Substitutions in a minibinder against a ribosomal protein of the L7Ae family

The target was a protein of the ribosomal L7Ae/L30e/S12e/Gadd45 family from Natranaerobius thermophilus, or possibly one domain of it. Its site comprised the face of a helix and the exposed edge of a neighbouring strand. Every structure and binding outcome described here was computed, and none was measured.

Target sequence: MMKNDNKVGQLLGIARKSGQIALGSRETLTKVREGHCVLVIVAEDAGFRTKKMLTDKCTHYSVTFKIWGCSNELAKYLGKSRVSVVGINNKGMANKLLSLLNDN

Starting design: QFLFPPPYDEDAVLAVSKKYGIRLSISNINGKLSLTLRISKKNAKKLSDSELEEIAEAYAEMFRPSSGQEIEIKIEKQ

A model of the two together, with the target as the first chain:
């Protein structure tokens, strides 16, 4: 298990319960285009086309983007059967998540 | 020697990555776009440094944003 995985999962769960999270590439991209998304996390095992599209769009809209984790772990933390893309629309939560993800 | 004859073909790059167990990590943090290519030490020995660089450059071109922003490339042997 990676160093901060449990803490990342706890924050993702909190963000979901407080309505500050978008799930899946379609919902996340909508929020990115609207300027309502400050962090995008994409699972390492997401499809290549998904990673390429999100990288291009997030860079275009100046949204922080990171490939991290795997879809099974993201789904587990979020209480879903399958999740490969997550968007965070709260700056405080996004900053905390980034701190944990970068602390590897 | 080219691992990928020009022009670059996405399927060819992905096939080489699968063959050598190459994993890709991309991030854009504080406006800095970076691409990390991760490979085991065992599989890295099957490729020259020049071949590893060629794979990394192909990924950077495939992921190059429409803005033209430069991508910082890093290769990690694990």

In the starting 78-residue binder, E10, L14, Y59, M62 and F63 gathered around F48 of the target helix. Binder I26 and N28 paired through their backbones with target I67 and F65, and binder R23 formed a salt bridge with target E44. Each mutant was made from, and compared with, the best design up to that point, called the reference. All substitutions were in the binder.

1. L33N altered the binder's second strand, where leucine had grazed target T55 and T59, and M62I altered its third helix, where methionine had packed on target F48. The mutant was predicted to bind less avidly, and the starting design remained the reference. No reliable pose emerged. A polar residue at 33 or a β-branched one at 62 could have disturbed packing, but the effects were not separated.

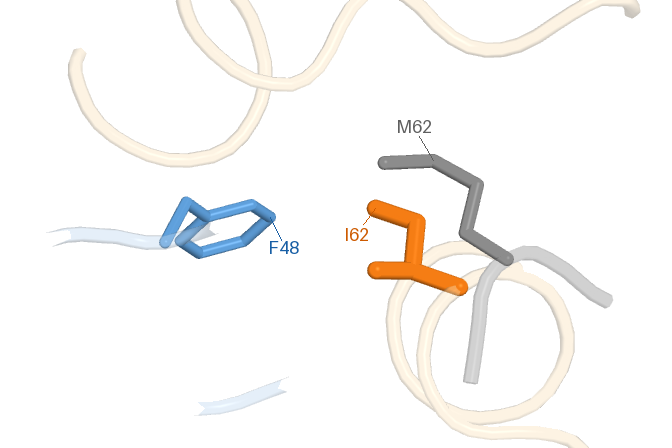
M62I is shown beside target F48, with the old side chain gray, the new one orange and target residues blue. Here and below, any dashes link polar atoms that lie close in one sampled model; the description keeps to bonds found in a majority of the models.

2. R38I replaced a second-strand arginine with no lasting target contact, and R64I a loop arginine that brushed target D56. Predicted binding was looser than that of the reference. The binder could not be placed with confidence. The sparse original contacts did not explain this, although removing positive charge near an aspartate may have contributed.

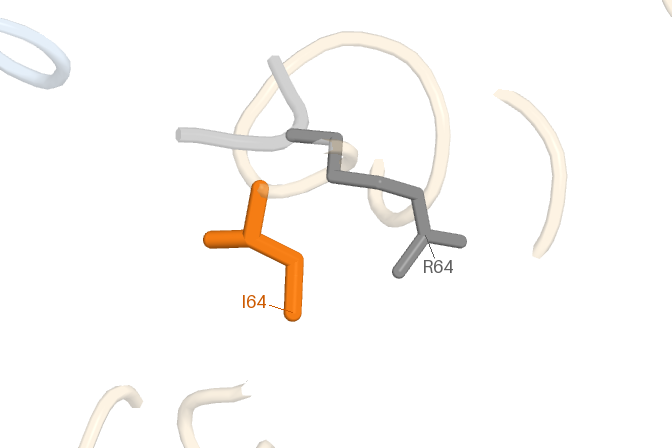
R64I is shown with no target residue near enough to draw.

3. S27N changed a first-strand serine lying lightly against target F65 and K66, while R64F removed the arginine near target D56. Relative to the reference, the modelled interaction was weaker. The pose was again uncertain. Both this mutant and the preceding one made position 64 hydrophobic, suggesting a shared cause without isolating it.

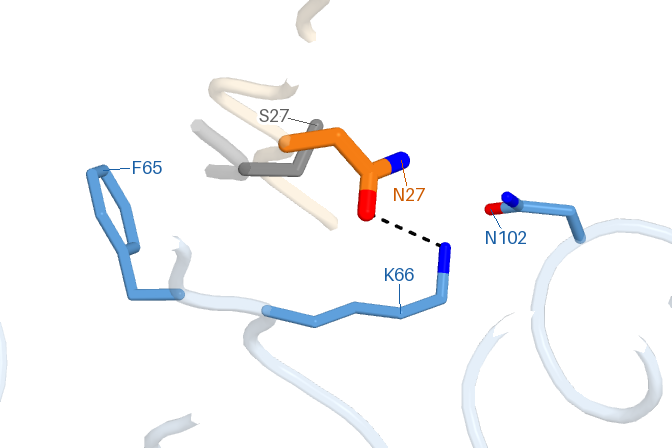
S27N is shown with target F65, K66 and N102.

4. I26L changed the strand residue that packed on target F65 and I67, and F63Y the helix residue that lay across target F48, K51, K52 and T55. The mutant was expected to bind more avidly and became the reference. Both new residues kept these contacts, and L26 preserved the backbone pairing with I67. Binder I29 gained packing on target T64 and L98, while binder S66 lost its backbone hydrogen bond to target D56. These conservative changes may have seated the strand better, though neither could be credited alone.

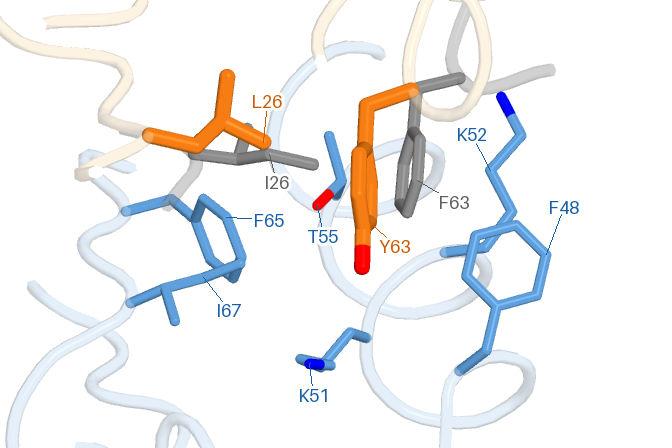
F63Y and I26L are shown with target F48, K51, K52, T55, F65 and I67.

5. R23A removed the first-strand arginine paired with target E44, and Y59F took the hydroxyl from a helix residue that now only skimmed target K51 and I67. Binding was computed to be looser than for the reference. Neither new residue held a steady contact, and a salt bridge between binder E10 and target K51 also disappeared. Lost charge pairing was a plausible cause.

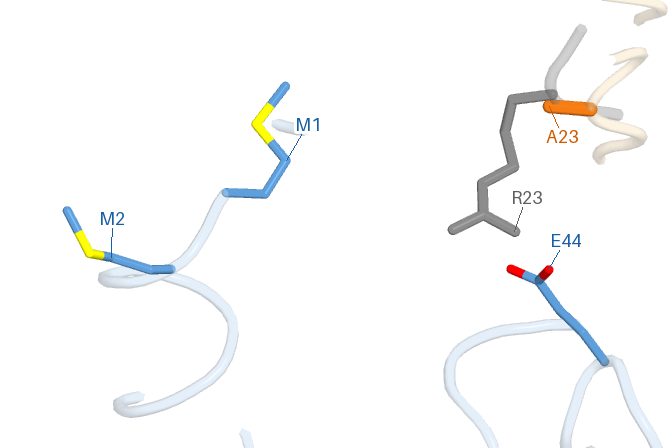
R23A is shown with target M1, M2 and E44.

6. N28E replaced an asparagine that hydrogen-bonded to target T59 and both packed and paired backbones with target F65. This single substitution made the predicted interaction far weaker. No dependable pose was found. Glutamate is longer and charged, and its side chain cannot donate a hydrogen bond, so it probably fitted poorly where the strands met.

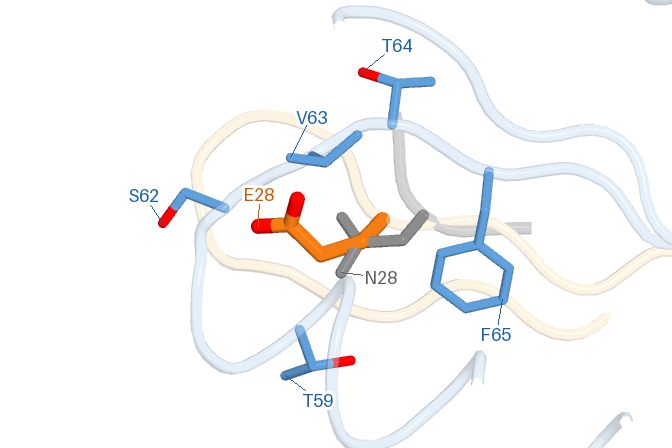
N28E is shown with target T59, S62, V63, T64 and F65.

7. S27Y enlarged the serine resting on target K66, and N28P replaced the asparagine bonded to target T59 and F65. The mutant was predicted to bind less avidly. The pose shifted: Y27 packed on target T64 and K66 and hydrogen-bonded to K66 and N102, while P28 moved against target S62 and V63. Binder L26 exchanged its backbone partner, I67, for F65, and binder R38 approached the like-charged target K66. Proline lacks a backbone NH, which may have pushed the strands out of register.

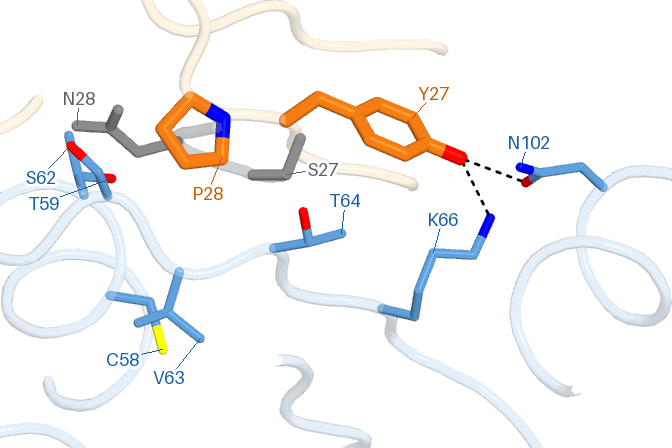
N28P and S27Y are shown, with the old binder laid onto the new pose, near target T59, S62, V63, T64, K66 and N102.

8. R23K and R64K exchanged arginine for lysine at the salt bridge to target E44 and at a loop position whose backbone now bonded to target K52. The prediction was for looser binding than the reference. K64 kept the backbone bond, but K23 scarcely reached E44. The bridge from binder E10 to target K51 and the packing of binder I29 on target L98 were also lost. Charge alone seemed insufficient, perhaps because arginine offers greater reach and more hydrogen bonds.

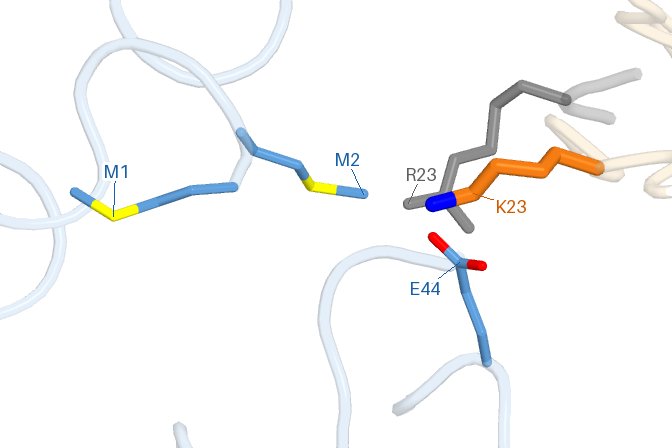
R23K is shown with target M1, M2 and E44.

9. E10H changed a first-helix glutamate that packed on target F48 and bridged to target K51, while R23A removed the partner of target E44. The computed interaction was weaker than that of the reference. H10 still packed on F48, but neither position formed a salt bridge, again suggesting that complementary charges mattered.

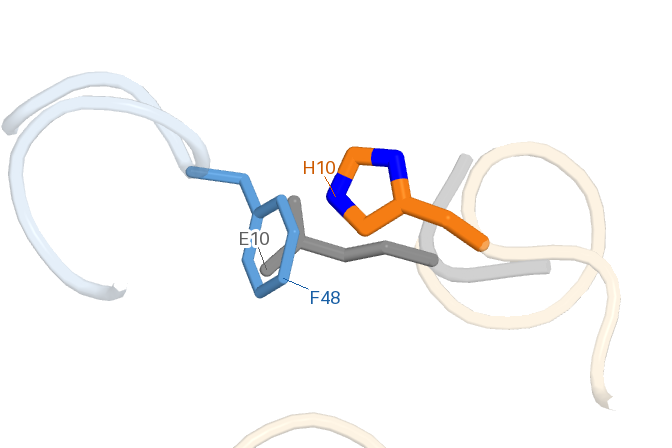
E10H is shown beside target F48, with the old binder laid onto the new pose.

10. E10R reversed the charge facing target F48 and K51, and Y63K replaced the ring spanning target F48, K51, K52 and T55. The mutant was expected to bind far less avidly. It had no convincing pose. Repulsion from the lysine-rich target helix and loss of aromatic packing were both plausible causes.

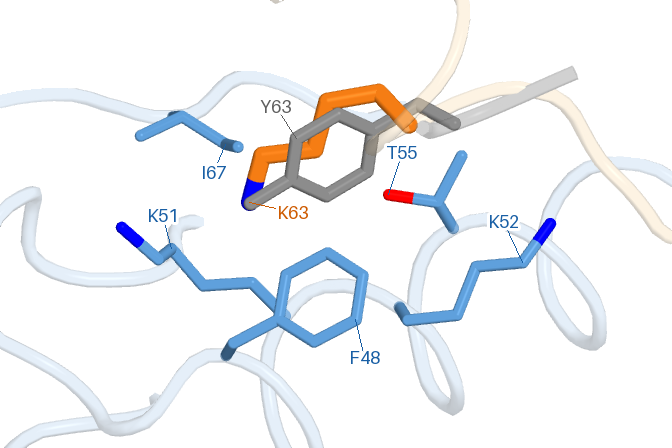
Y63K is shown laid onto the earlier design's pose, with target F48, K51, K52, T55 and I67.

11. S27R replaced the serine against target K66, and R38L an arginine in marginal contact with target M1 and N104. Modelled binding was looser than for the reference. The placement of the binder was unresolved. R27 may have been repelled by K66, although every replacement of S27 was also larger and came with another substitution.

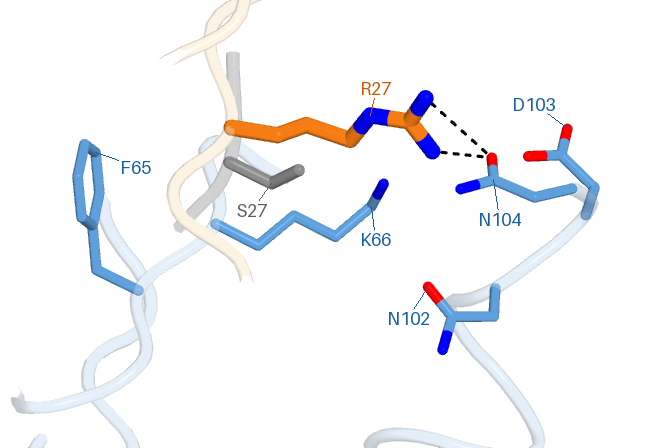
S27R is shown with target F65, K66, N102, D103 and N104.

12. R23G removed the side chain paired with target E44, and R38Q neutralized the arginine near the target's termini. Together they weakened the predicted interaction. No trustworthy pose was obtained. Besides forfeiting the salt bridge, glycine may have destabilized the binder's first strand.

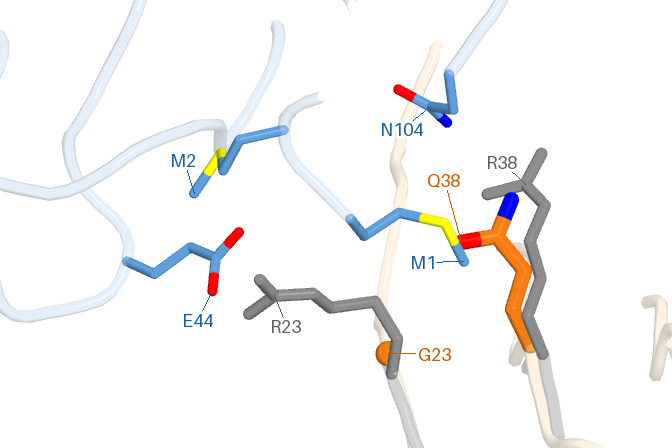
R38Q and R23G are shown laid onto the earlier design's pose, with target M1, M2, E44 and N104.

13. L14F replaced a first-helix leucine that, in the reference, made only glancing contact with target K51. The mutant was predicted to bind more avidly and was carried forward. F14 packed on target F48. Binder E10 switched its salt bridge from target K51 to R49, and the backbones of binder M62 and S66 gained hydrogen bonds to target K52 and D56, respectively. The larger ring probably filled space beside F48 that leucine had left open.

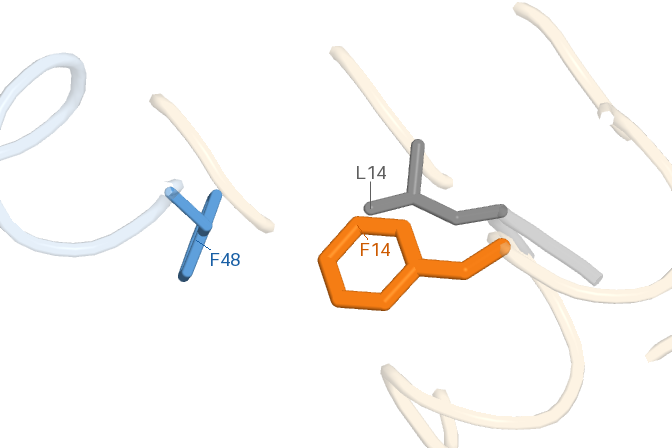
L14F is shown beside target F48, with the old binder laid onto the new pose.

14. P7N changed a loop proline with no persistent target contact, and S66P a loop serine hydrogen-bonded to target D56. Computed binding was tighter, and this mutant became the reference. N7 also made no steady contact, whereas P66 packed on D56 and binder L26 gained target T55. However, binder E10 lost its bridge to R49, M62 its bond to K52, and P65 its packing on T59. The contacts did not clearly explain the gain, although proline may have stiffened the loop.

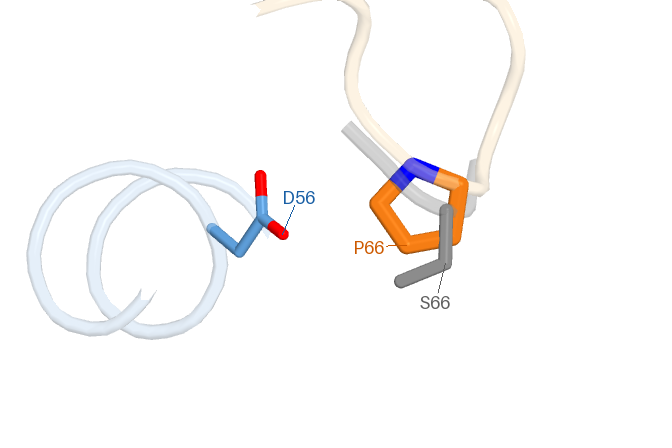
S66P is shown with target D56.

15. R64F, this time alone, replaced the loop arginine whose backbone bonded to target K52. Relative to the reference, the predicted interaction was far weaker. The binder found no well-defined pose. A backbone bond does not itself require arginine, so the side chain may have supported the loop's shape or suited the nearby target D56. Either would also fit the earlier isoleucine and phenylalanine mutants, and the lysine mutant that kept its pose.

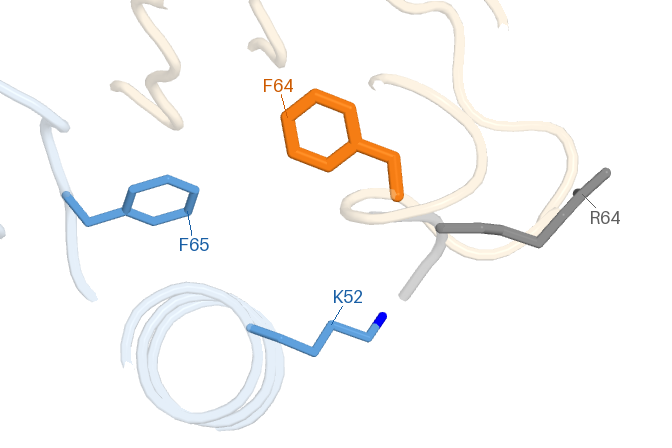
R64F is shown with target K52 and F65.

16. Y59W in the third helix and E76K in the third strand changed residues that had no sustained target contact in the reference. The mutant was expected to bind more avidly and was retained. W59 packed on target F48, K76 lightly touched target N104, and binder P65 regained target T59. Tryptophan's larger ring probably extended the enclosure of F48, although its effect was not separated from that of E76K.

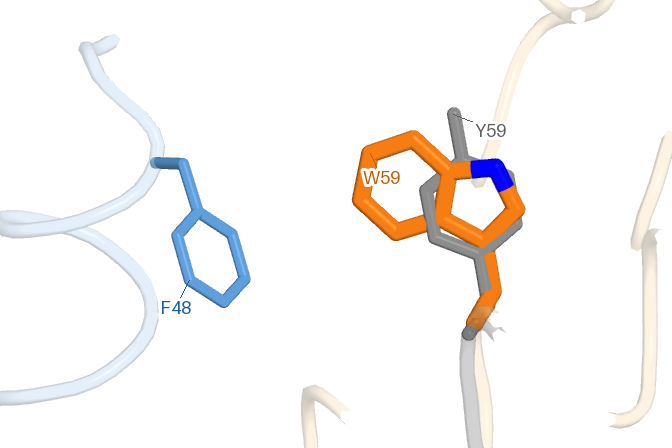
Y59W is shown with target F48.

The best design overall was mutant 16, carrying P7N, L14F, I26L, Y59W, F63Y, S66P and E76K. Its interface was modelled with confidence, and it was predicted to bind far better than the starting design.

Final design: QFLFPPNYDEDAVFAVSKKYGIRLSLSNINGKLSLTLRISKKNAKKLSDSELEEIAEAWAEMYRPPSGQEIEIKIKKQ

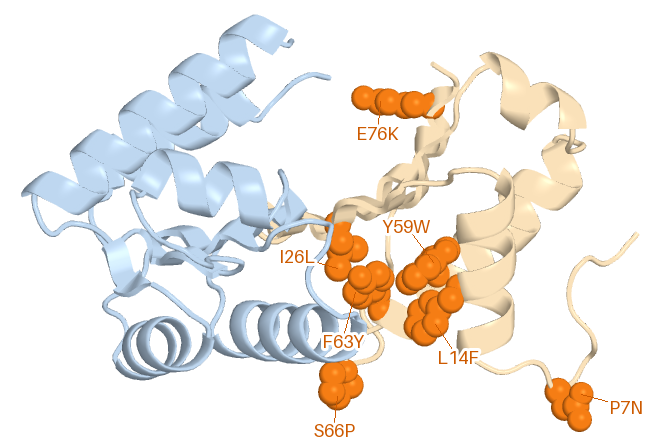
The whole final complex is shown with the target pale blue, the binder pale orange and side chains that differ from the start as orange spheres.

The predictions favored a binder that surrounded target F48 with large hydrophobic side chains, here F14, W59, M62 and Y63, and paired a strand with target F65 and I67. Along that strand they favored leucine at 26, a small residue at 27, asparagine at 28 to bond with target T59, and isoleucine at 29 against target T64 and L98. At the margins, the preferred designs had an acid at 10 facing target R49 or K51, arginine at 23 facing target E44, arginine at 64, and prolines at 65 and 66 against target T59 and D56.

The clearest changes to avoid were glutamate at 28 and phenylalanine at 64, each tested alone. Paired substitutions also argued, less directly, against proline in the pairing strand, positive charges facing target K51, K52 or K66, and replacing binder R23 or R38.